# Designing a minibinder for a type II secretion G protein

A single glutamate sits midway along the site, on a helix among hydrophobic and basic neighbours. It belongs to the target, a type II secretion system G family protein from Burkholderiales, which faces a 67-residue helical minibinder. All structures and binding outcomes here are computed, and none has been checked by experiment.

Target: MALLLSISVPKYFHSLDYSKEVILKENLRVVRKTIDQYYSDAGHYPDDLDELVAKKYLRALPVDPITDSTATWILIAPEDIKSGKLFDLHSGAQGATRDGIAFSQL

Starting binder: MSPEELKEIIRELEDDFEENMDDPEIVSLLKYNVEWLINNVDYDEESKKSLKDIAEALSIRLDDVLQ

The predicted pose of the binder on its target:
Amino acid sequence: MALLLSISVPKYFHSLDYSKEVILKENLRVVRKTIDQYYSDAGHYPDDLDELVAKKYLRALPVDPITDSTATWILIAPEDIKSGKLFDLHSGAQGATRDGIAFSQL
Amino acid sequence: MSPEELKEIIRELEDDFEENMDDPEIVSLLKYNVEWLINNVDYDEESKKSLKDIAEALSIRLDDVLQ
């Protein structure tokens, strides 16, 4: 019974949405780690995501799997504006994870 | 990312592939994201191989759905 119920769960609501959610979380983690590495090397934060690609810290812009776009990331500046423009980022997507956490709050 | 979280991503992507994805926009989106991760993260060799196999399968699937 339990195995059959696992197989019969509608995949399009659980697996695809969950895959996008997990990919979004990993994209955010990778970009944040990359921002930290840039800061460690340069002594200041980058100006935007394009600079990370231009300086070869990333091989390509991340696509937000929720919006299917590279243009919907919300970029957060550091508190000290002299130190750069890109300290953190969030998804610009509407909606929430299956646990009820807004995508923009990840 | 912990190895456990990465194995979960791999399982979910494998499940989506096995479920016969026919939407070229979705296949293209997943392909780009899997390739982006491969190209920007130094995963262990087992995880990297699994992601590369998934990316290749998604590329073949994309060609099929665009026919």

Substitutions are always in the binder. Each variant is compared with the working design, the best so far.

## 1. Binder Tyr32

Problem: What does p.Tyr32Ile do in helix 2?

Solution: It is expected to reduce affinity. Isoleucine still rests against the target's Val63 but, lacking a hydroxyl, loses tyrosine's hydrogen bond to the target's Leu61 backbone. Binder Met1 gains contact with target Arg29, yet Tyr32 stays.

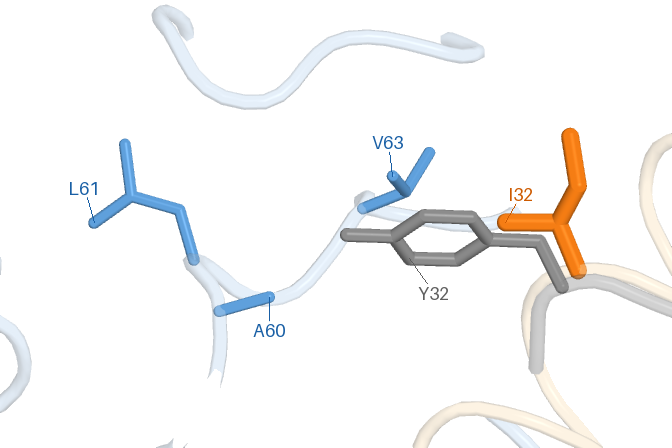
p.Tyr32Ile near target Leu61 and Val63, with the old side chain gray, the new orange and target residues blue. Only one of the repeated predictions is pictured each time, with dashes for its possible hydrogen bonds; only those that persist from model to model count as bonds in the text.

## 2. Binder Asn40

Problem: How does p.Asn40Tyr fare in the same helix?

Solution: Predicted affinity decreases sharply, and no reliable complex emerges. Asparagine touches the target's Leu58 and hydrogen-bonds to its Arg59 backbone; a ring may be too bulky there.

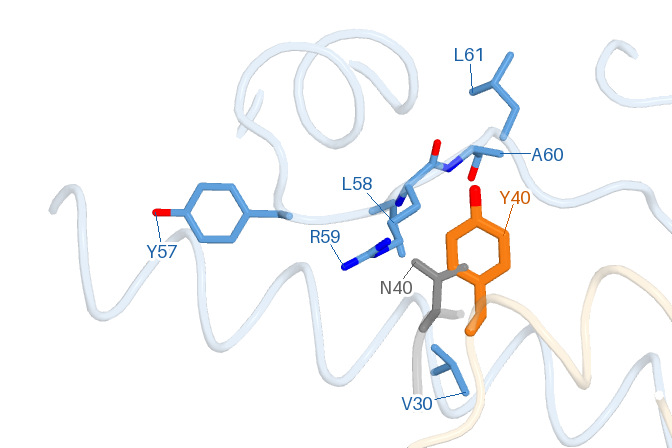
p.Asn40Tyr overlaid on the earlier pose, near target Leu58 and Arg59.

## 3. Binder Asn40

Problem: And p.Asn40Trp?

Solution: This is expected to be a far weaker binder, with no dependable placement. Tryptophan can donate a hydrogen bond, but probably cannot fit where the small amide does. Asn40 remains.

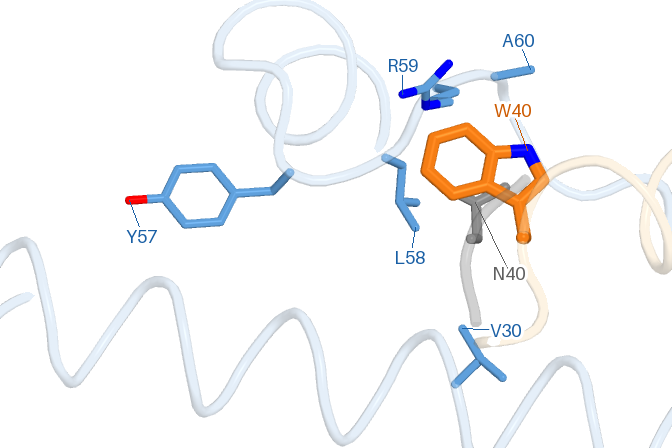
p.Asn40Trp overlaid on the earlier pose, near target Val30, Leu58 and Arg59.

## 4. Binder Tyr32

Problem: What follows from p.Tyr32Ala?

Solution: It is predicted to diminish binding greatly, leaving the pose uncertain. A methyl group presumably gives up both the backbone hydrogen bond and the contact with target Val63 that isoleucine preserves.

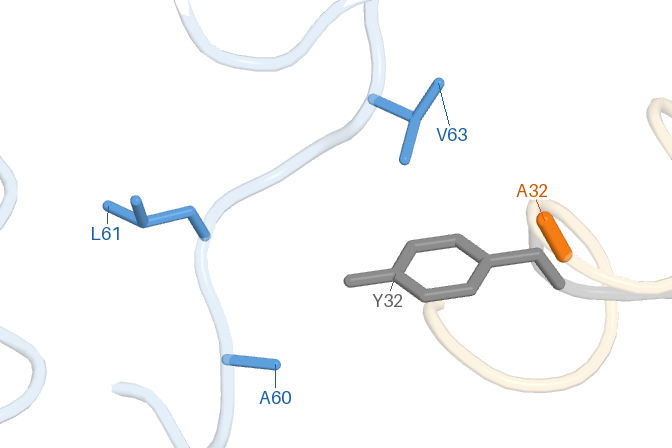
p.Tyr32Ala near target Ala60, Leu61 and Val63.

## 5. Binder Glu25, Leu30 and Asn40

Problem: What about p.Glu25Gln + p.Leu30His + p.Asn40Asp, all in helix 2?

Solution: Predicted affinity decreases steeply, without a credible pose. Glu25 only grazes the target's Asp68, and Leu30 its Leu16 and Ile23. Aspartate lacks the hydrogen-bond donor of Asn40, but no single substitution can be blamed.

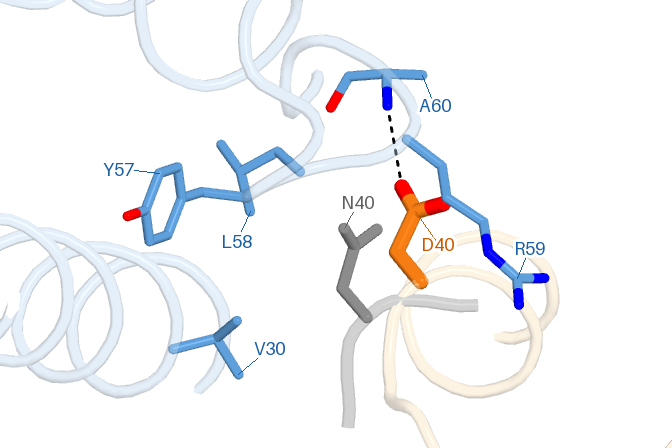
p.Asn40Asp near target Leu58 and Arg59.

## 6. Binder Tyr43

Problem: How does the loop substitution p.Tyr43Arg turn out?

Solution: It is expected to reduce affinity severely. Tyrosine hydrogen-bonds to the target's Glu26. Arginine could in principle pair with that acid, yet no trustworthy complex forms, and the contacts do not say why.

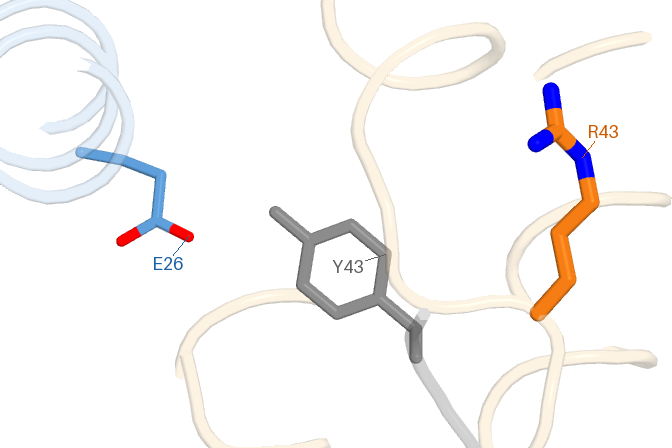
p.Tyr43Arg overlaid on the earlier pose, beside target Glu26.

## 7. Binder Asn40

Problem: What does p.Asn40Gln bring?

Solution: It is expected to enhance affinity. Glutamine keeps the target's Leu58 contact and Arg59 backbone bond while also reaching its Val30. The extra methylene seems to add packing without a ring's bulk. This becomes the working design.

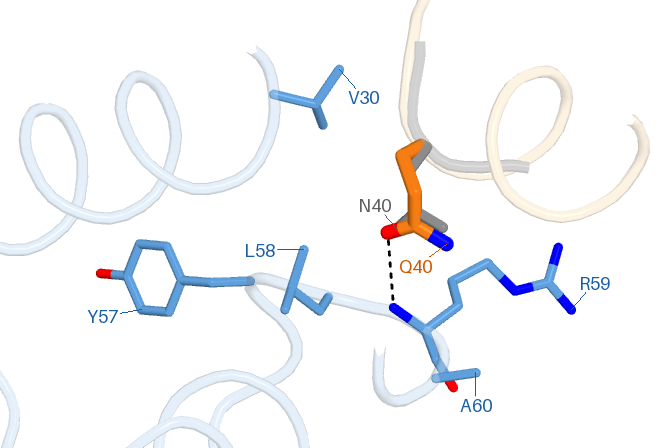
p.Asn40Gln near target Val30, Leu58 and Arg59.

## 8. Binder Lys49, Ser59 and Arg61

Problem: What happens with p.Lys49Glu + p.Ser59Ala + p.Arg61Leu in helix 3?

Solution: The trio is predicted to boost binding and is carried forward. None of the old residues holds a steady contact, but the new leucine nestles against the target's Tyr12, Ser15 and Leu16, a plausible though unisolated hydrophobic gain.

The binder also repositions. Its Met21 meets target Tyr12, its Ser50 hydrogen-bonds to target Glu26, and its Asp53 nears that same acid. Binder Met1, Ile9 and Val41 lose contacts.

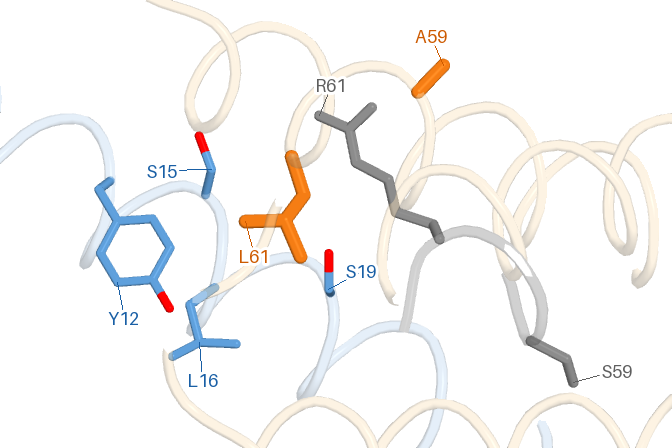
p.Arg61Leu and p.Ser59Ala near target Tyr12, Ser15 and Leu16, with the old binder overlaid on the new pose.

## 9. Binder Asp53, Ala57 and Ile60

Problem: How does helix 3 respond to p.Asp53Ser + p.Ala57Ser + p.Ile60Ala?

Solution: A much weaker binder is expected. The like-charge encounter with target Glu26 disappears, but so does Ala57's fit against target Tyr18, Ser19 and Val22, including a backbone hydrogen bond to Ser19. Ile60 has little contact to lose. The pose moves and binder Ser50 releases Glu26; the losses probably outweigh the relief.

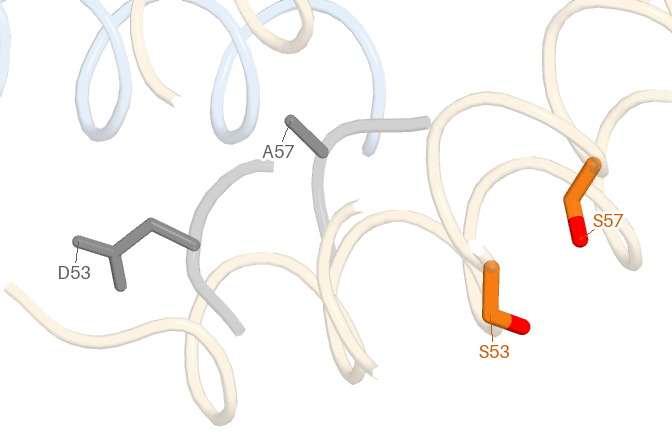
p.Ala57Ser and p.Asp53Ser, with the old binder overlaid on the new pose and no target residue close enough to draw.

## 10. Binder Trp36

Problem: What is the effect of p.Trp36Phe in helix 2?

Solution: Predicted affinity decreases greatly. Tryptophan lies among the target's Asn27, Val30, Val31, Leu58, Ala60, Leu61 and Pro62, hydrogen-bonding to the Ala60 backbone. The smaller ring loses that bond and its contacts with Val31, Ala60 and Leu61, and the binder shifts. Trp36 stays.

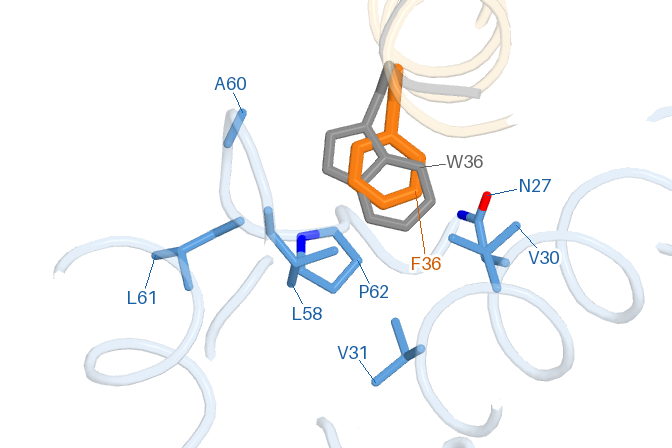
p.Trp36Phe among target Val30, Val31, Leu58, Ala60 and Pro62.

## 11. Binder Tyr32, Ala57 and Asp64

Problem: Where does p.Tyr32Met + p.Ala57Gly + p.Asp64Tyr lead?

Solution: It is predicted to diminish binding substantially. Methionine makes no lasting contact, and glycine merely brushes target Ser19. Tyr64 keeps aspartate's contact with target Lys11 but drops its hydrogen bond to target Ser15. Any of these losses may contribute.

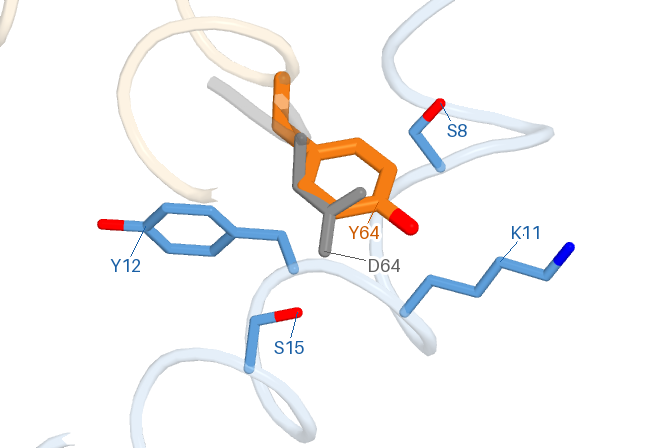
p.Asp64Tyr near target Lys11, Tyr12 and Ser15.

## 12. Binder Leu61

Problem: What does p.Leu61Met do?

Solution: It is expected to reduce affinity sharply, with no settled pose. Both side chains are hydrophobic, so leucine's branched shape may matter against the target's Tyr12 and Leu16.

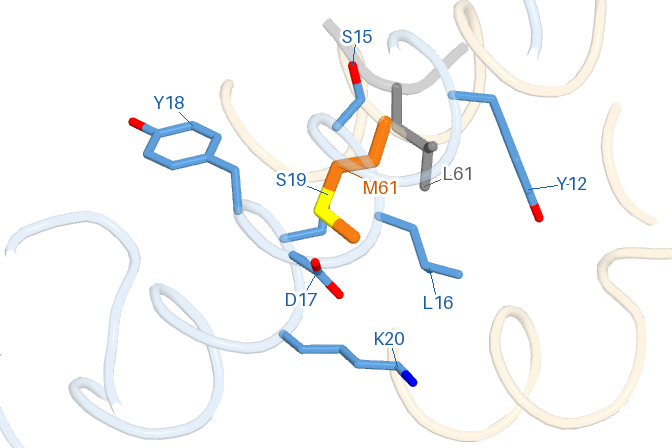
p.Leu61Met overlaid on the earlier pose, near target Tyr12, Ser15 and Leu16.

## 13. Binder Leu37

Problem: How does p.Leu37Gln fare in helix 2?

Solution: Predicted affinity decreases heavily, and the placement becomes unreliable. Leucine leans on the target's Glu26, perhaps on its carbon stem, where a polar amide would be costly to bury.

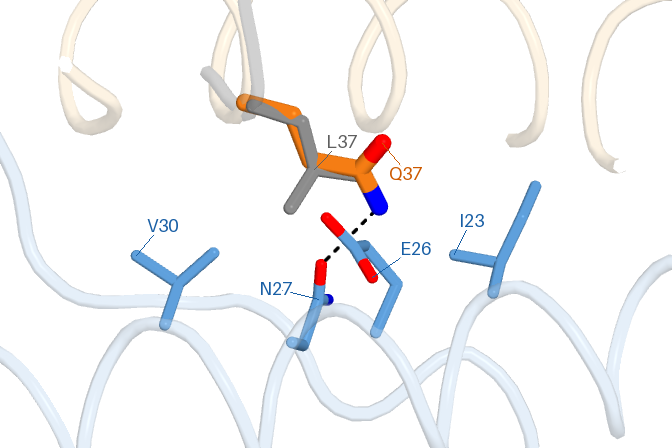
p.Leu37Gln near target Ile23 and Glu26.

## 14. Binder Leu37

Problem: And p.Leu37Ile?

Solution: This is expected to be a stronger binder. Isoleucine retains the target's Glu26 and adds its Ile23, suggesting that branching nearer the backbone fits this surface better. Ile37 joins the working design.

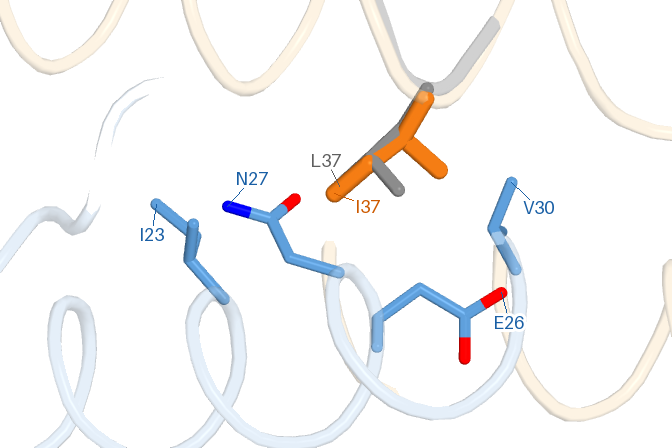
p.Leu37Ile near target Ile23 and Glu26.

## 15. Binder Asp42

Problem: What comes of the loop substitution p.Asp42Leu?

Solution: It is predicted to diminish binding greatly, and no convincing complex results. Leucine cannot reproduce aspartate's salt bridge with the target's Lys33, though that alone may not explain the drop.

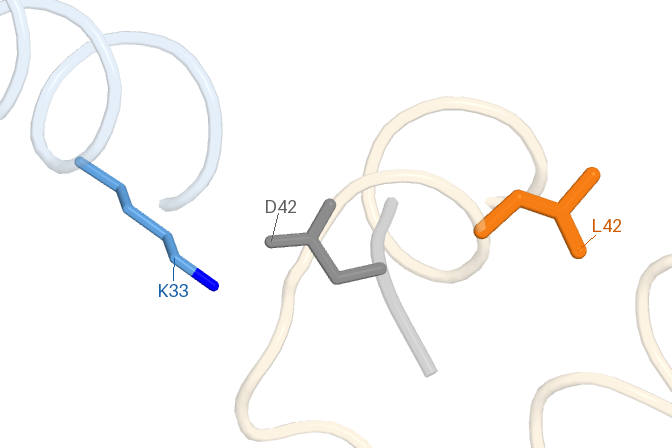
p.Asp42Leu overlaid on the earlier pose, beside target Lys33.

## 16. Binder Glu14, Gln40 and Asp42

Problem: What about p.Glu14Leu + p.Gln40Asn + p.Asp42Leu?

Solution: Predicted affinity is essentially unchanged, so the working design stands. Position 14 in helix 1 makes no steady contact either way. Asn40 gives up target Val30 and a backbone bond to target Tyr57, while Leu42 only skims target Lys33. The contacts do not explain this tolerance, but the salt bridge appears dispensable here.

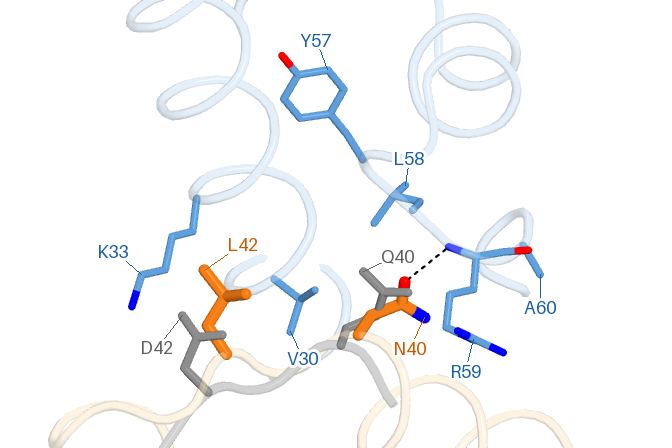
p.Gln40Asn and p.Asp42Leu near target Val30, Lys33 and Arg59.

## 17. Binder Trp36

Problem: What does p.Trp36Phe do now that Ile37 is its neighbour?

Solution: Predicted affinity holds about steady. Phenylalanine lacks the bond to the target's Ala60 backbone but this time keeps all of tryptophan's packing partners. Filling the pocket may therefore matter more than the bond. Trp36 is retained.

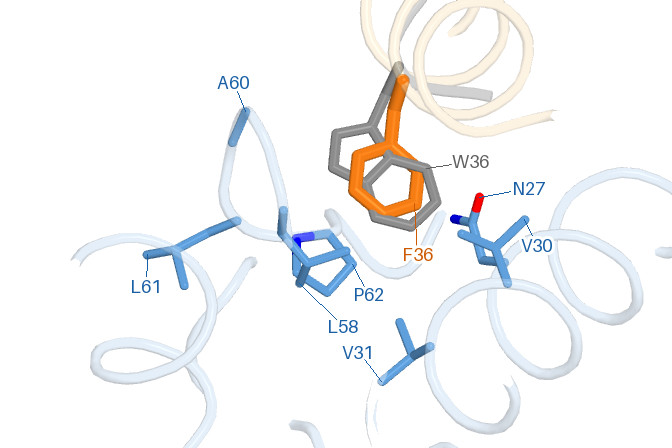
p.Trp36Phe among target Asn27, Val31, Ala60, Leu61 and Pro62.

## What this target wants

The best design is variant 14, carrying p.Leu37Ile + p.Asn40Gln + p.Lys49Glu + p.Ser59Ala + p.Arg61Leu. It is expected to be a far stronger binder than the start, with a confidently modelled interface.

Final binder: MSPEELKEIIRELEDDFEENMDDPEIVSLLKYNVEWIINQVDYDEESKESLKDIAEALAILLDDVLQ

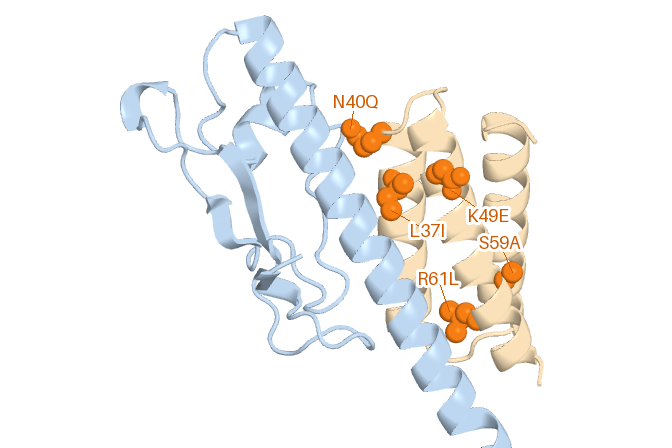
The final complex, target pale blue and binder pale orange, with side chains that differ from the start as orange spheres.

On binder helix 2, the predictions favor a large aromatic at 36, most reliably tryptophan, filling the pocket around target Val30, Leu58 and Pro62. Tyr32 and Gln40 flank it with hydrogen bonds to the target's loop backbone, and hydrophobic Ile37 covers target Ile23 and Glu26.

On helix 3, they favor leucine at 61 against target Tyr12 and Leu16. Small Ala57 and polar Asp64 also look worth keeping, though neither is changed alone. Acidic binder residues 42, 44 and 46 pair with target Lys33 and Arg29, with mixed evidence on the need for Asp42.

The predictions argue against rings at binder position 40, isoleucine or alanine at 32, glutamine at 37, arginine at 43 and methionine at 61.